# Mutations at the interface between a nanobody and ribosomal protein uL16

The starting design is a 116-residue nanobody (VHH) set against a largely helical face of its target, large ribosomal subunit protein uL16. All structures and binding outcomes described here are predictions, not measurements.

Target sequence: MLQPKRTKFRKTHKGRNRGLANSGNEVSFGTFGLKATSRGQLTARQIEAARRAMTRHVKRQGKIWIRVFPDKPITEKPLEVRMGKGKGNVEYWVCPIQPGKVLYEMDGVPEALAREAFALAAAKLSVQTTFVIKTVM

Starting nanobody sequence: QVQLQESGGGLVQAGGSLRLSCVASGRTGGVISNVWFRQAPGKERKFVAAIGDKNPGYAESVKGRFTISRDNAKNTVHLQMNSLKPEDTAVYYCHSEEDGSIKDYWGKGTQVTVSS

Computed backbone of the complex, before any changes:
């Protein structure tokens, strides 16, 4: 297994317990969130495309958090090409997504701008999403 | 290169409807999302609606009145605009983005004028 994948798990060491308390389904870092409402997988390319779309639209105002990481390798089975090597090649990486997962968060921008940025980001993604606002007491 | 051609703009009375179309040509296989923006005279270009595989999204000012749709077989994106208001008067631009690229493609725009 590749070292960056192991390193990413180590970076979530103590924070994983806190993430489990939130179940990854609550806005935790910012004010606004983009939440999945369907099940699927997000590729590394989709995650980056969505990030770029949001960043471009808000013109470096505020702050964006990425709550997903493509840590699952997807191998393709090129039958004849792989026969002599003994192991498959990683073709791309995905993040498995369950309904309720917060994908992105944003803060430091007006709500209208956050909604627009998330609409542009959601157009890049292969799961259904909804806009959410952090619940305050 | 991707080239975008808008059509369907015109003059309409308040309360009326228009349907904009944007036809993409060229190397369209890399396009992953389509967006409509609009620009009123002297104003910044503003987001109207976006569509990808799953998630249409709308500016709050048009939600419930405008519907974006995409016909992948014809490389065409539509914007159905209902209950038009004078505030919707603008040049409407079609925009697309390629997967894995920073290149943007813009159409030349189509004028929509809503009279009171």
């Amino acid at each position: 297994m590749l070292q960056p994948k192991r390193t990413k798990f180590r970076k979530t060491h103590k924070g994983r317990n806190r993430g489990l308390a939130n179940s990854g389904n609550e806005v935790s870092f910012g004010t606004f969130g983009l939440k999945a409402t369907s099940r699927g997988q997000l590729t590394a390319r989709q995650i980056e495309a969505a990030r770029r779309a949001m960043t471009r639209h808000v013109k470096r105002q505020g702050k964006i958090w990425i709550r997903v990481f493509p840590d699952k390798p997807i191998t393709e089975k090129p039958l004849e090409v792989r026969m002599g090597k003994g192991k498959g090649n990683v073709e791309y990486w995905v993040c498995p997504i369950q309904p309720g997962k917060v994908l992105y968060e944003m803060d430091g921008v007006p709500e209208a701008l956050a909604r627009e940025a998330f609409a542009l980001a959601a157009a890049k993604l292969s799961v259904q999403t909804t806009f959410v606002i952090k619940t305050v007491m | 290169q991707v080239q975008l051609q808008e059509s369907g703009g015109g003059l309409v009375q308040a309360g009326g409807s228009l349907r904009l179309s944007c036809v993409a040509s060229g190397r369209t296989g890399g396009v992953i999302s389509n967006v409509w923006f609009r620009q009123a005279p002297g104003k910044e270009r503003k987001f109207v609606a976006a569509i990808g595989d799953k998630n249409p999204g709308y500016a709050e000012s048009v939600k419930g009145r405008f519907t974006i749709s995409r016909d992948n077989a014809k490389n065409t994106v539509h914007l159905q605009m209902n209950s038009l208001k004078p505030e919707d008067t603008a040049v409407y631009y079609c925009h697309s983005e390629e997967d894995g690229s920073i290149k943007d493609y813009w159409g030349k725009g189509t004028q929509v004028t809503v009279s009171s």

Numbering is sequential along each chain and follows no antibody scheme. The nanobody's CDR1 (I32, S33, V35) and framework F47 lie along the target helix spanning E116 to K124. In CDR2, K54 and N55 reach the target loop that follows. In CDR3, E97, D99 and D104 form salt bridges with target R45, R56 and K124. Each mutant is made from the running best and compared with it, and mutated residues always belong to the nanobody.

## Mutant 1

The mutations are S33→T, K54→V and G57→Y. S33 hydrogen-bonds to target K124 and contacts A123, K54 lies along target S126–Q128, and G57 grazes target A119. The combination is computed to be strongly unfavorable. T33 loses the hydrogen bond, and V54 reaches only S126. Y57 gains target A122, A123 and T129, but nanobody N55 loses its bonds to the A122 and V127 backbone, suggesting that the tyrosine crowds it.

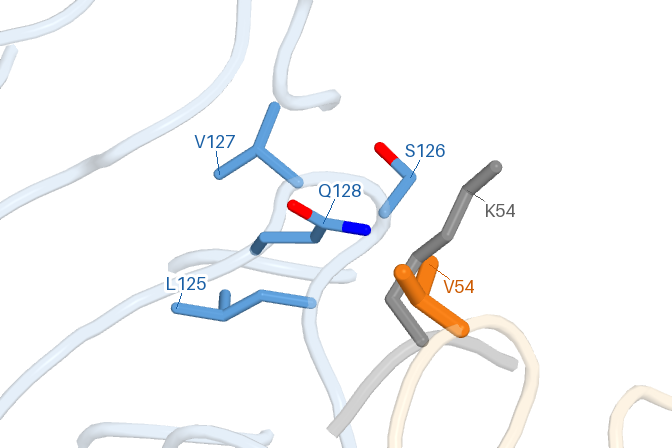
K54→V beside target L125–Q128, with the old side chain gray, the new one orange and target residues blue. Here and below, any dashes link polar atoms that lie close in one sampled model; the discussion ignores those that don't recur across predictions.

## Mutant 2

K54→G, G57→Y and A59→P all fall in CDR2, where K54 follows the target loop and G57 and A59 skim target A119 and E116. Together they are computed to be highly unfavorable. No reliable binding mode emerges, so contacts offer no explanation, although glycine and proline could both alter the shape of CDR2.

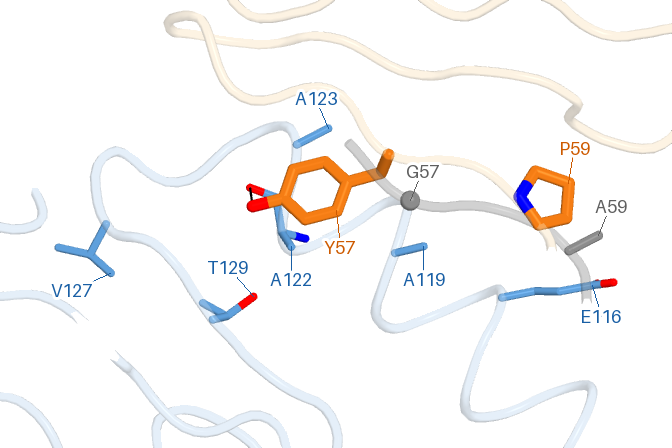
G57→Y and A59→P with target E116, A119, A122, A123 and T129.

## Mutant 3

This mutant combines I32→T, G52→R and N55→Q. I32 rests against target K124, G52 sits near target A123, and N55 hydrogen-bonds to the backbone of target A122, V127 and T129. The computed effect is strongly unfavorable. The nanobody shifts, R52 presses against target A123–L125, and T32 has no stable contact. Q55 keeps its bonds to T129 alone. Arginine may need more room than the original pose allows.

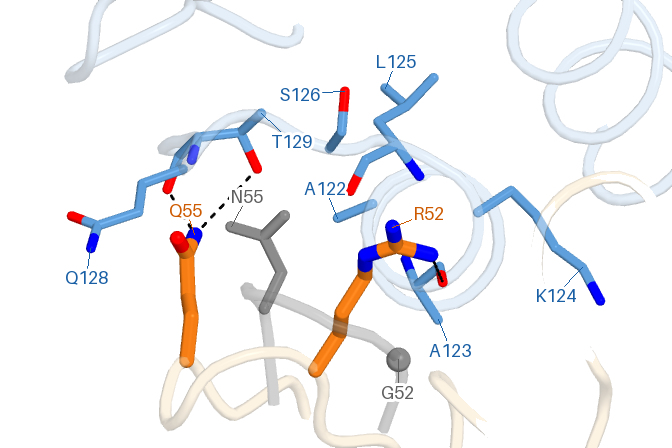
N55→Q and G52→R beside target A122–S126, Q128 and T129.

## Mutant 4

A50→S, I51→Y and G100→N alter peripheral residues: A50 and I51 brush the target helix around A123, and G100 brushes target R45. The set is computed to be about neutral. All three positions remain marginal, which probably explains the tolerance. Elsewhere, nanobody E97 fits more closely against target R56, while S33 loses its bond to target K124.

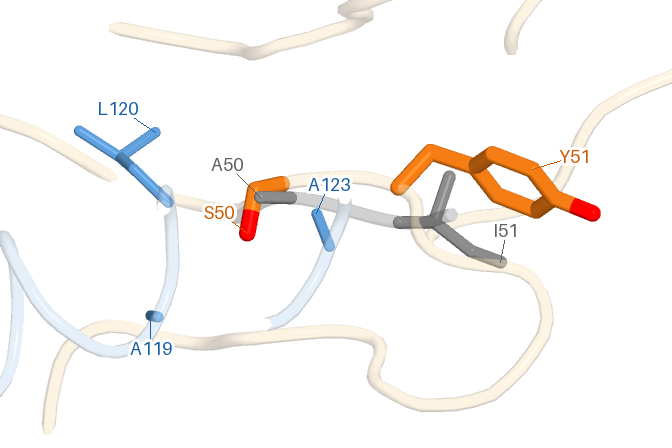
A50→S and I51→Y near target A119, L120 and A123.

## Mutant 5

V35→I changes a residue seated on target L120, while I51→L and G52→A change two that only approach target A123. These conservative mutations are computed to be very unfavorable. The complex has no dependable pose. Tight space at position 35 or 52 is one possible cause, but contacts cannot confirm it.

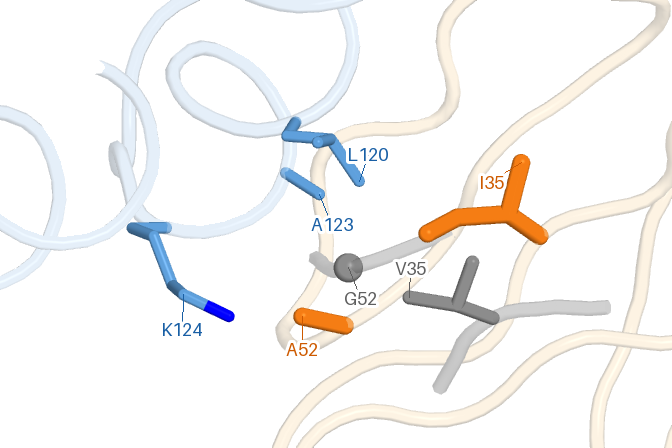
V35→I and G52→A near target L120, A123 and K124.

## Mutant 6

Here N55→V accompanies E97→Y and I102→A. N55 bonds to the target backbone, E97 pairs with target R56 and K124, and I102 grazes target R52. The result is computed to be strongly unfavorable, with no well-defined complex. Valine has no side-chain hydrogen-bonding group and tyrosine no charge, so two polar anchors are plausibly lost together.

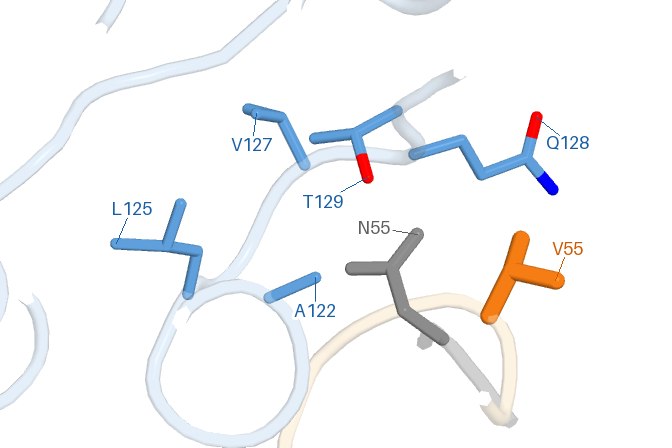
N55→V, overlaid on the earlier design's pose, with target A122, L125 and V127–T129.

## Mutant 7

The mutations are K54→R, E98→D, G100→D and D104→E. K54 runs along target S126–Q128, E98 has no regular partner, G100 is near target R45, and D104 pairs with target R56. This combination is computed to be favorable, and all four mutations pass into the running best. R54 keeps the loop contacts, while D98 stays unengaged. D100 takes over the R45 salt bridge from nanobody D99, and the longer E104 lies against R56 while retaining its bridge. Better-placed acids may account for the gain, though no mutation is isolated.

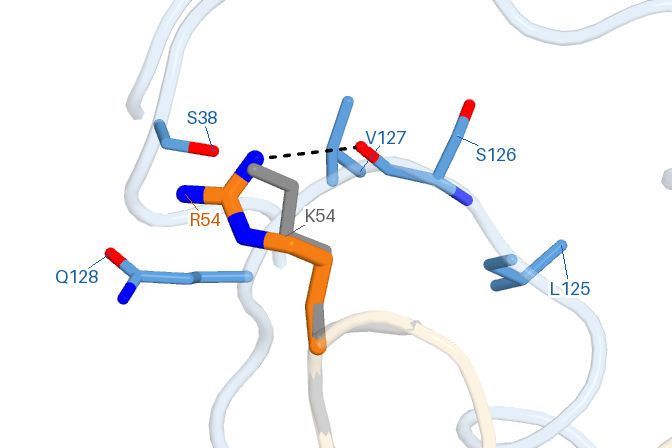
K54→R beside target S38 and L125–Q128.

## Mutant 8

I51→V, N55→A and D100→I replace a slight contact with target A123, the hydrogen bonds to target A122, V127 and T129, and the salt bridge to target R45. The outcome is computed to be unfavorable. V51 remains peripheral, A55 disengages, and I100 only skims R45. The missing amide and carboxylate are the likely cost.

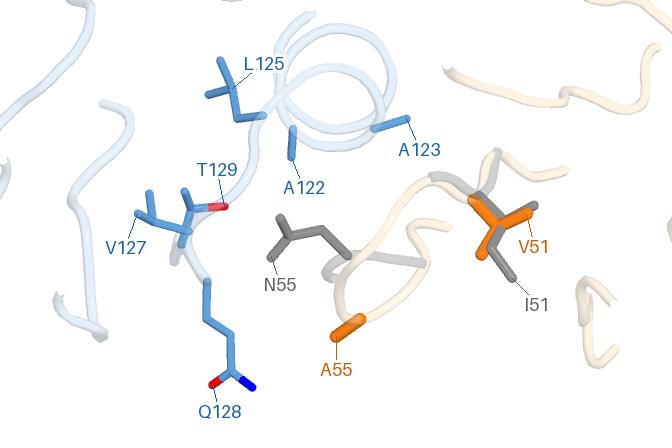
N55→A and I51→V with target A122, A123, L125 and V127–T129.

## Mutant 9

S33→D is joined by A59→D, S101→Q and I102→Q. S33 bonds to target K124, A59 and I102 lightly meet target E116 and R52, and S101 has no steady partner. The four are computed to be strongly unfavorable. D33 forms a salt bridge with K124, Q102 settles against R52, and Q101 stays free. D59, however, brings a negative charge close to E116, and repulsion may outweigh those gains.

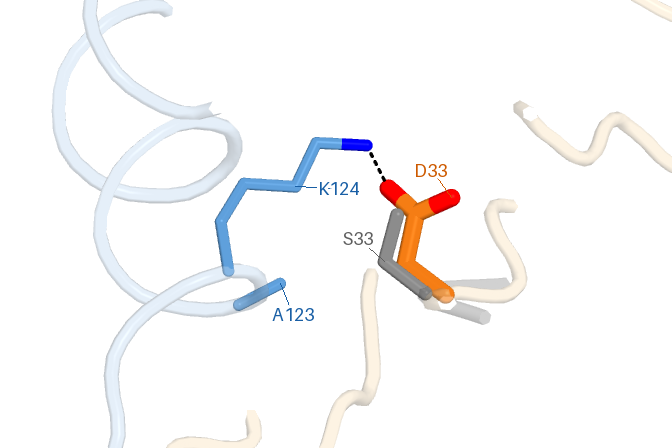
S33→D beside target A123 and K124.

## Mutant 10

This mutant carries S33→G, V35→I, D100→P and I102→F. The original residues respectively bond to target K124, cover L120, pair with R45 and graze R52. The computed outcome is unfavorable. I35 still covers L120 and F102 gains target A49 and R52, but G33 loses contact and P100 cannot form a salt bridge. Added nonpolar contact apparently fails to replace the polar interactions.

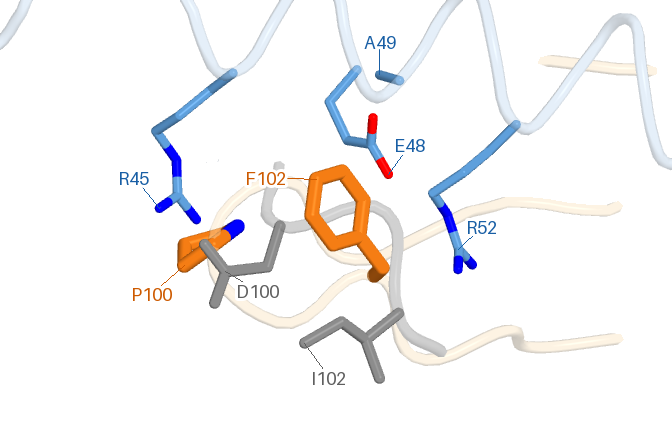
I102→F and D100→P near target R45, E48, A49 and R52.

## Mutant 11

G52→R, D53→E and R54→K alter consecutive CDR2 residues. G52 and D53 hover near target A123, and R54 follows target S126–Q128. The trio is computed to be highly unfavorable, and its placement on the target is uncertain. Because the starting design accommodates K54, suspicion falls on the other two mutations, particularly the added bulk at position 52.

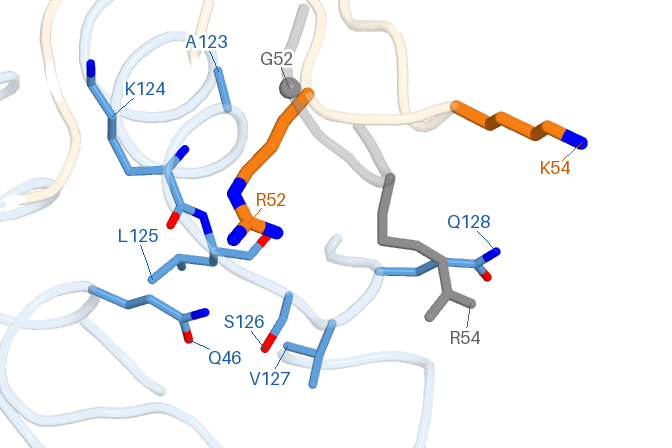
G52→R and R54→K with target Q46 and A123–Q128.

## Mutant 12

S33→D, V35→T and G57→A change the residues facing target K124, L120 and A119, respectively. Their joint effect is computed to be strongly unfavorable. No trustworthy pose is available to explain it. Threonine would put a hydroxyl against a leucine, and D33 also occurs in the unfavorable mutant 9, so either could contribute.

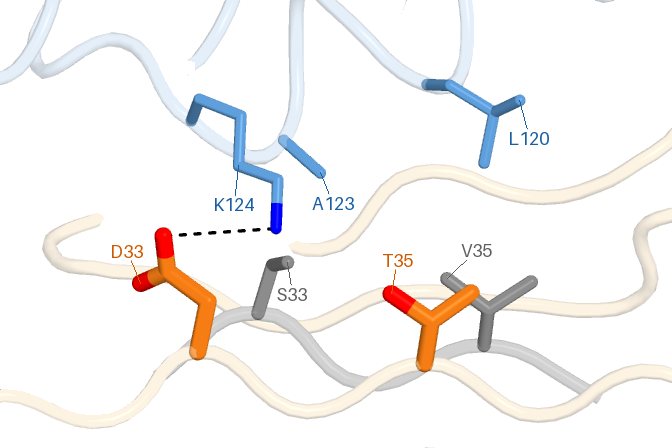
S33→D and V35→T near target L120, A123 and K124.

## Mutant 13

The mutations are S33→T, G57→Q and E97→D. S33 bonds to target K124, G57 scarcely reaches target A119, and E97 bridges target R56 and K124. The set is computed to be favorable, and the running best acquires all three. T33 keeps the hydrogen bond here, unlike in mutant 1, and D97 keeps its salt bridges. Q57 spreads over target A119, A122 and A123.

Elsewhere, nanobody F37 meets target L120, and D99 now engages target A49, R52 and K124, while R54 largely leaves the target loop. Fuller coverage of the helices probably underlies the gain, which cannot be assigned to one mutation.

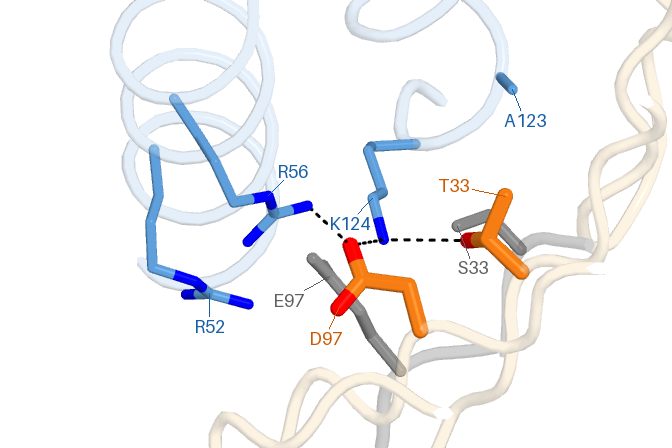
E97→D and S33→T with target R52, R56, A123 and K124.

## Mutant 14

V31→I and N34→M change CDR1 residues without stable target contacts. They come with R54→Y, at a residue grazing target S126, and D99→E, at one paired with target R52 and K124. Overall the change is computed to be roughly neutral. I31 and M34 remain unengaged, Y54 bonds to target Q46 and contacts L125 and S126, and E99 switches to target R45. New backbone hydrogen bonds from nanobody D98 and D100 to K124 and R52 may help offset the lost bridges.

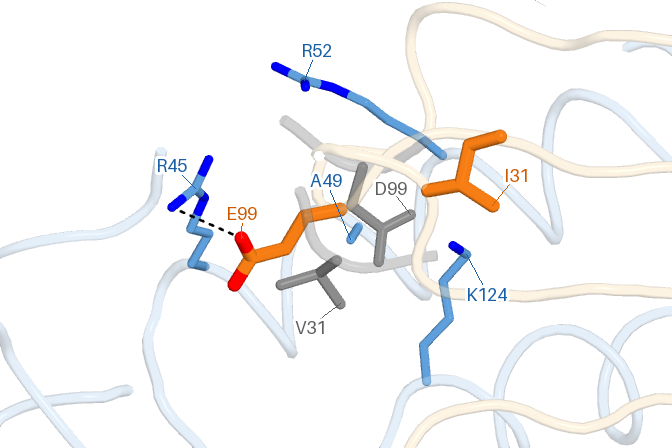
D99→E and V31→I with target R45, A49, R52 and K124.

## Mutant 15

N55→R is combined with D97→T, D99→E and D100→F. N55 bonds to the target V127 backbone, and the three aspartates together pair with target R45, R52, R56 and K124. This is computed to be very unfavorable. R55 bonds to target Q128 instead, T97 offers K124 only a hydrogen bond, and F100 leans on R45, which now pairs with E99. Since mutant 14 tolerates E99, the loss of two acids or of the asparagine seems the likelier cause.

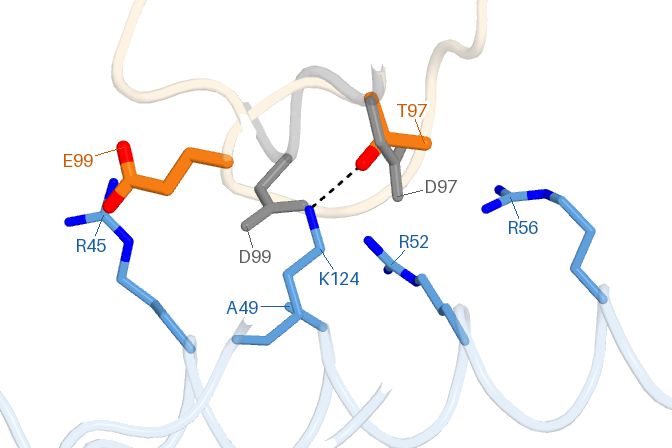
D99→E and D97→T among target R45, A49, R52, R56 and K124.

## Mutant 16

T33→V, Q57→K and D99→N affect the hydrogen bond to target K124, the cover over target A119, A122 and A123, and the salt bridges to target R52 and K124. The mutant is computed to be strongly unfavorable. V33 stays in contact without bonding, and N99 merely brushes target A49. K57 bonds to target T129, while nanobody N55 loses target V127 and F37 leaves target L120. Valine and asparagine roughly preserve shape, suggesting that the hydroxyl and charge matter, though K57 may share responsibility.

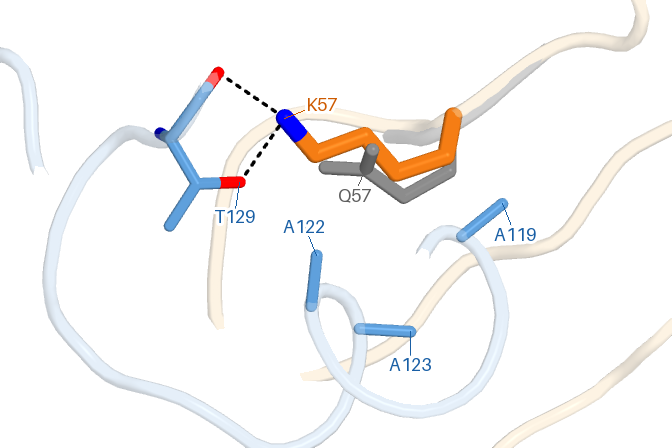
Q57→K beside target A119, A122, A123 and T129.

## Mutant 17

The mutations are G52→Y, R54→N, Q57→E and D99→A. G52 and R54 lightly touch target A123 and S126, Q57 covers the helix alanines, and D99 pairs with target R52 and K124. The combination is computed to be highly unfavorable. The nanobody moves as Y52 meets A123 and K124. N54 disengages, E57 loses target A119, and A99 forms no bridges, while nanobody F37 and N55 also lose contacts. As in mutant 3, bulk at position 52 may displace the binder.

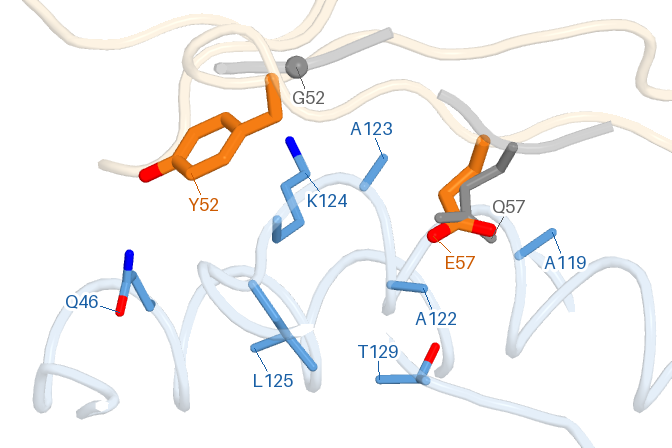
Q57→E and G52→Y with target Q46, A119, A122–L125 and T129.

The best design overall is mutant 13, which is computed to be far more favorable than the start and has a confidently predicted interface. It carries S33→T, K54→R, G57→Q, E97→D, E98→D, G100→D and D104→E.

Final nanobody sequence: QVQLQESGGGLVQAGGSLRLSCVASGRTGGVITNVWFRQAPGKERKFVAAIGDRNPQYAESVKGRFTISRDNAKNTVHLQMNSLKPEDTAVYYCHSDDDDSIKEYWGKGTQVTVSS

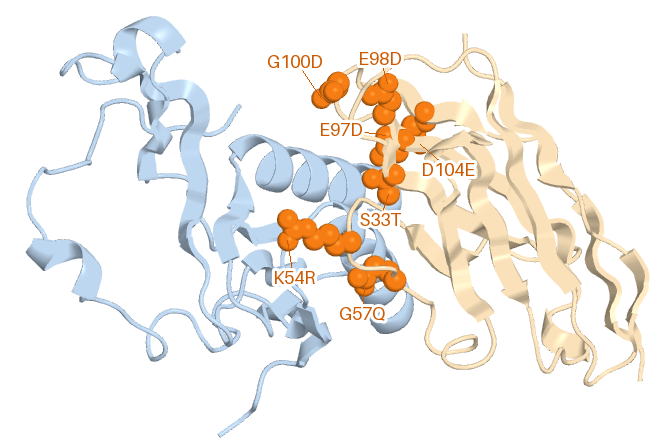
The final complex, with the target pale blue, the nanobody pale orange and side chains that differ from the start as orange spheres.

## What the target wants from a binder

The predictions favor an acidic CDR3 facing the target's basic residues: D97 with R56 and K124, D99 with R52 and K124, D100 with R45, and E104 with R56. Along the target's E116–K124 helix, they favor nonpolar V35, F37 and F47 around L120, a small hydroxyl side chain at position 33 for K124, and neutral Q57 over the alanines. Nanobody N55 supplies an amide to the target loop backbone, and every mutant replacing it is computed to be unfavorable.

The predictions disfavor enlarging nanobody G52, removing the CDR3 salt bridges, and placing an acid near target E116, and extra contact area does not appear to compensate. Nanobody positions 31, 34, 50, 51 and 54 accept some variation. Because all mutations come in groups, these preferences for individual positions remain inferences.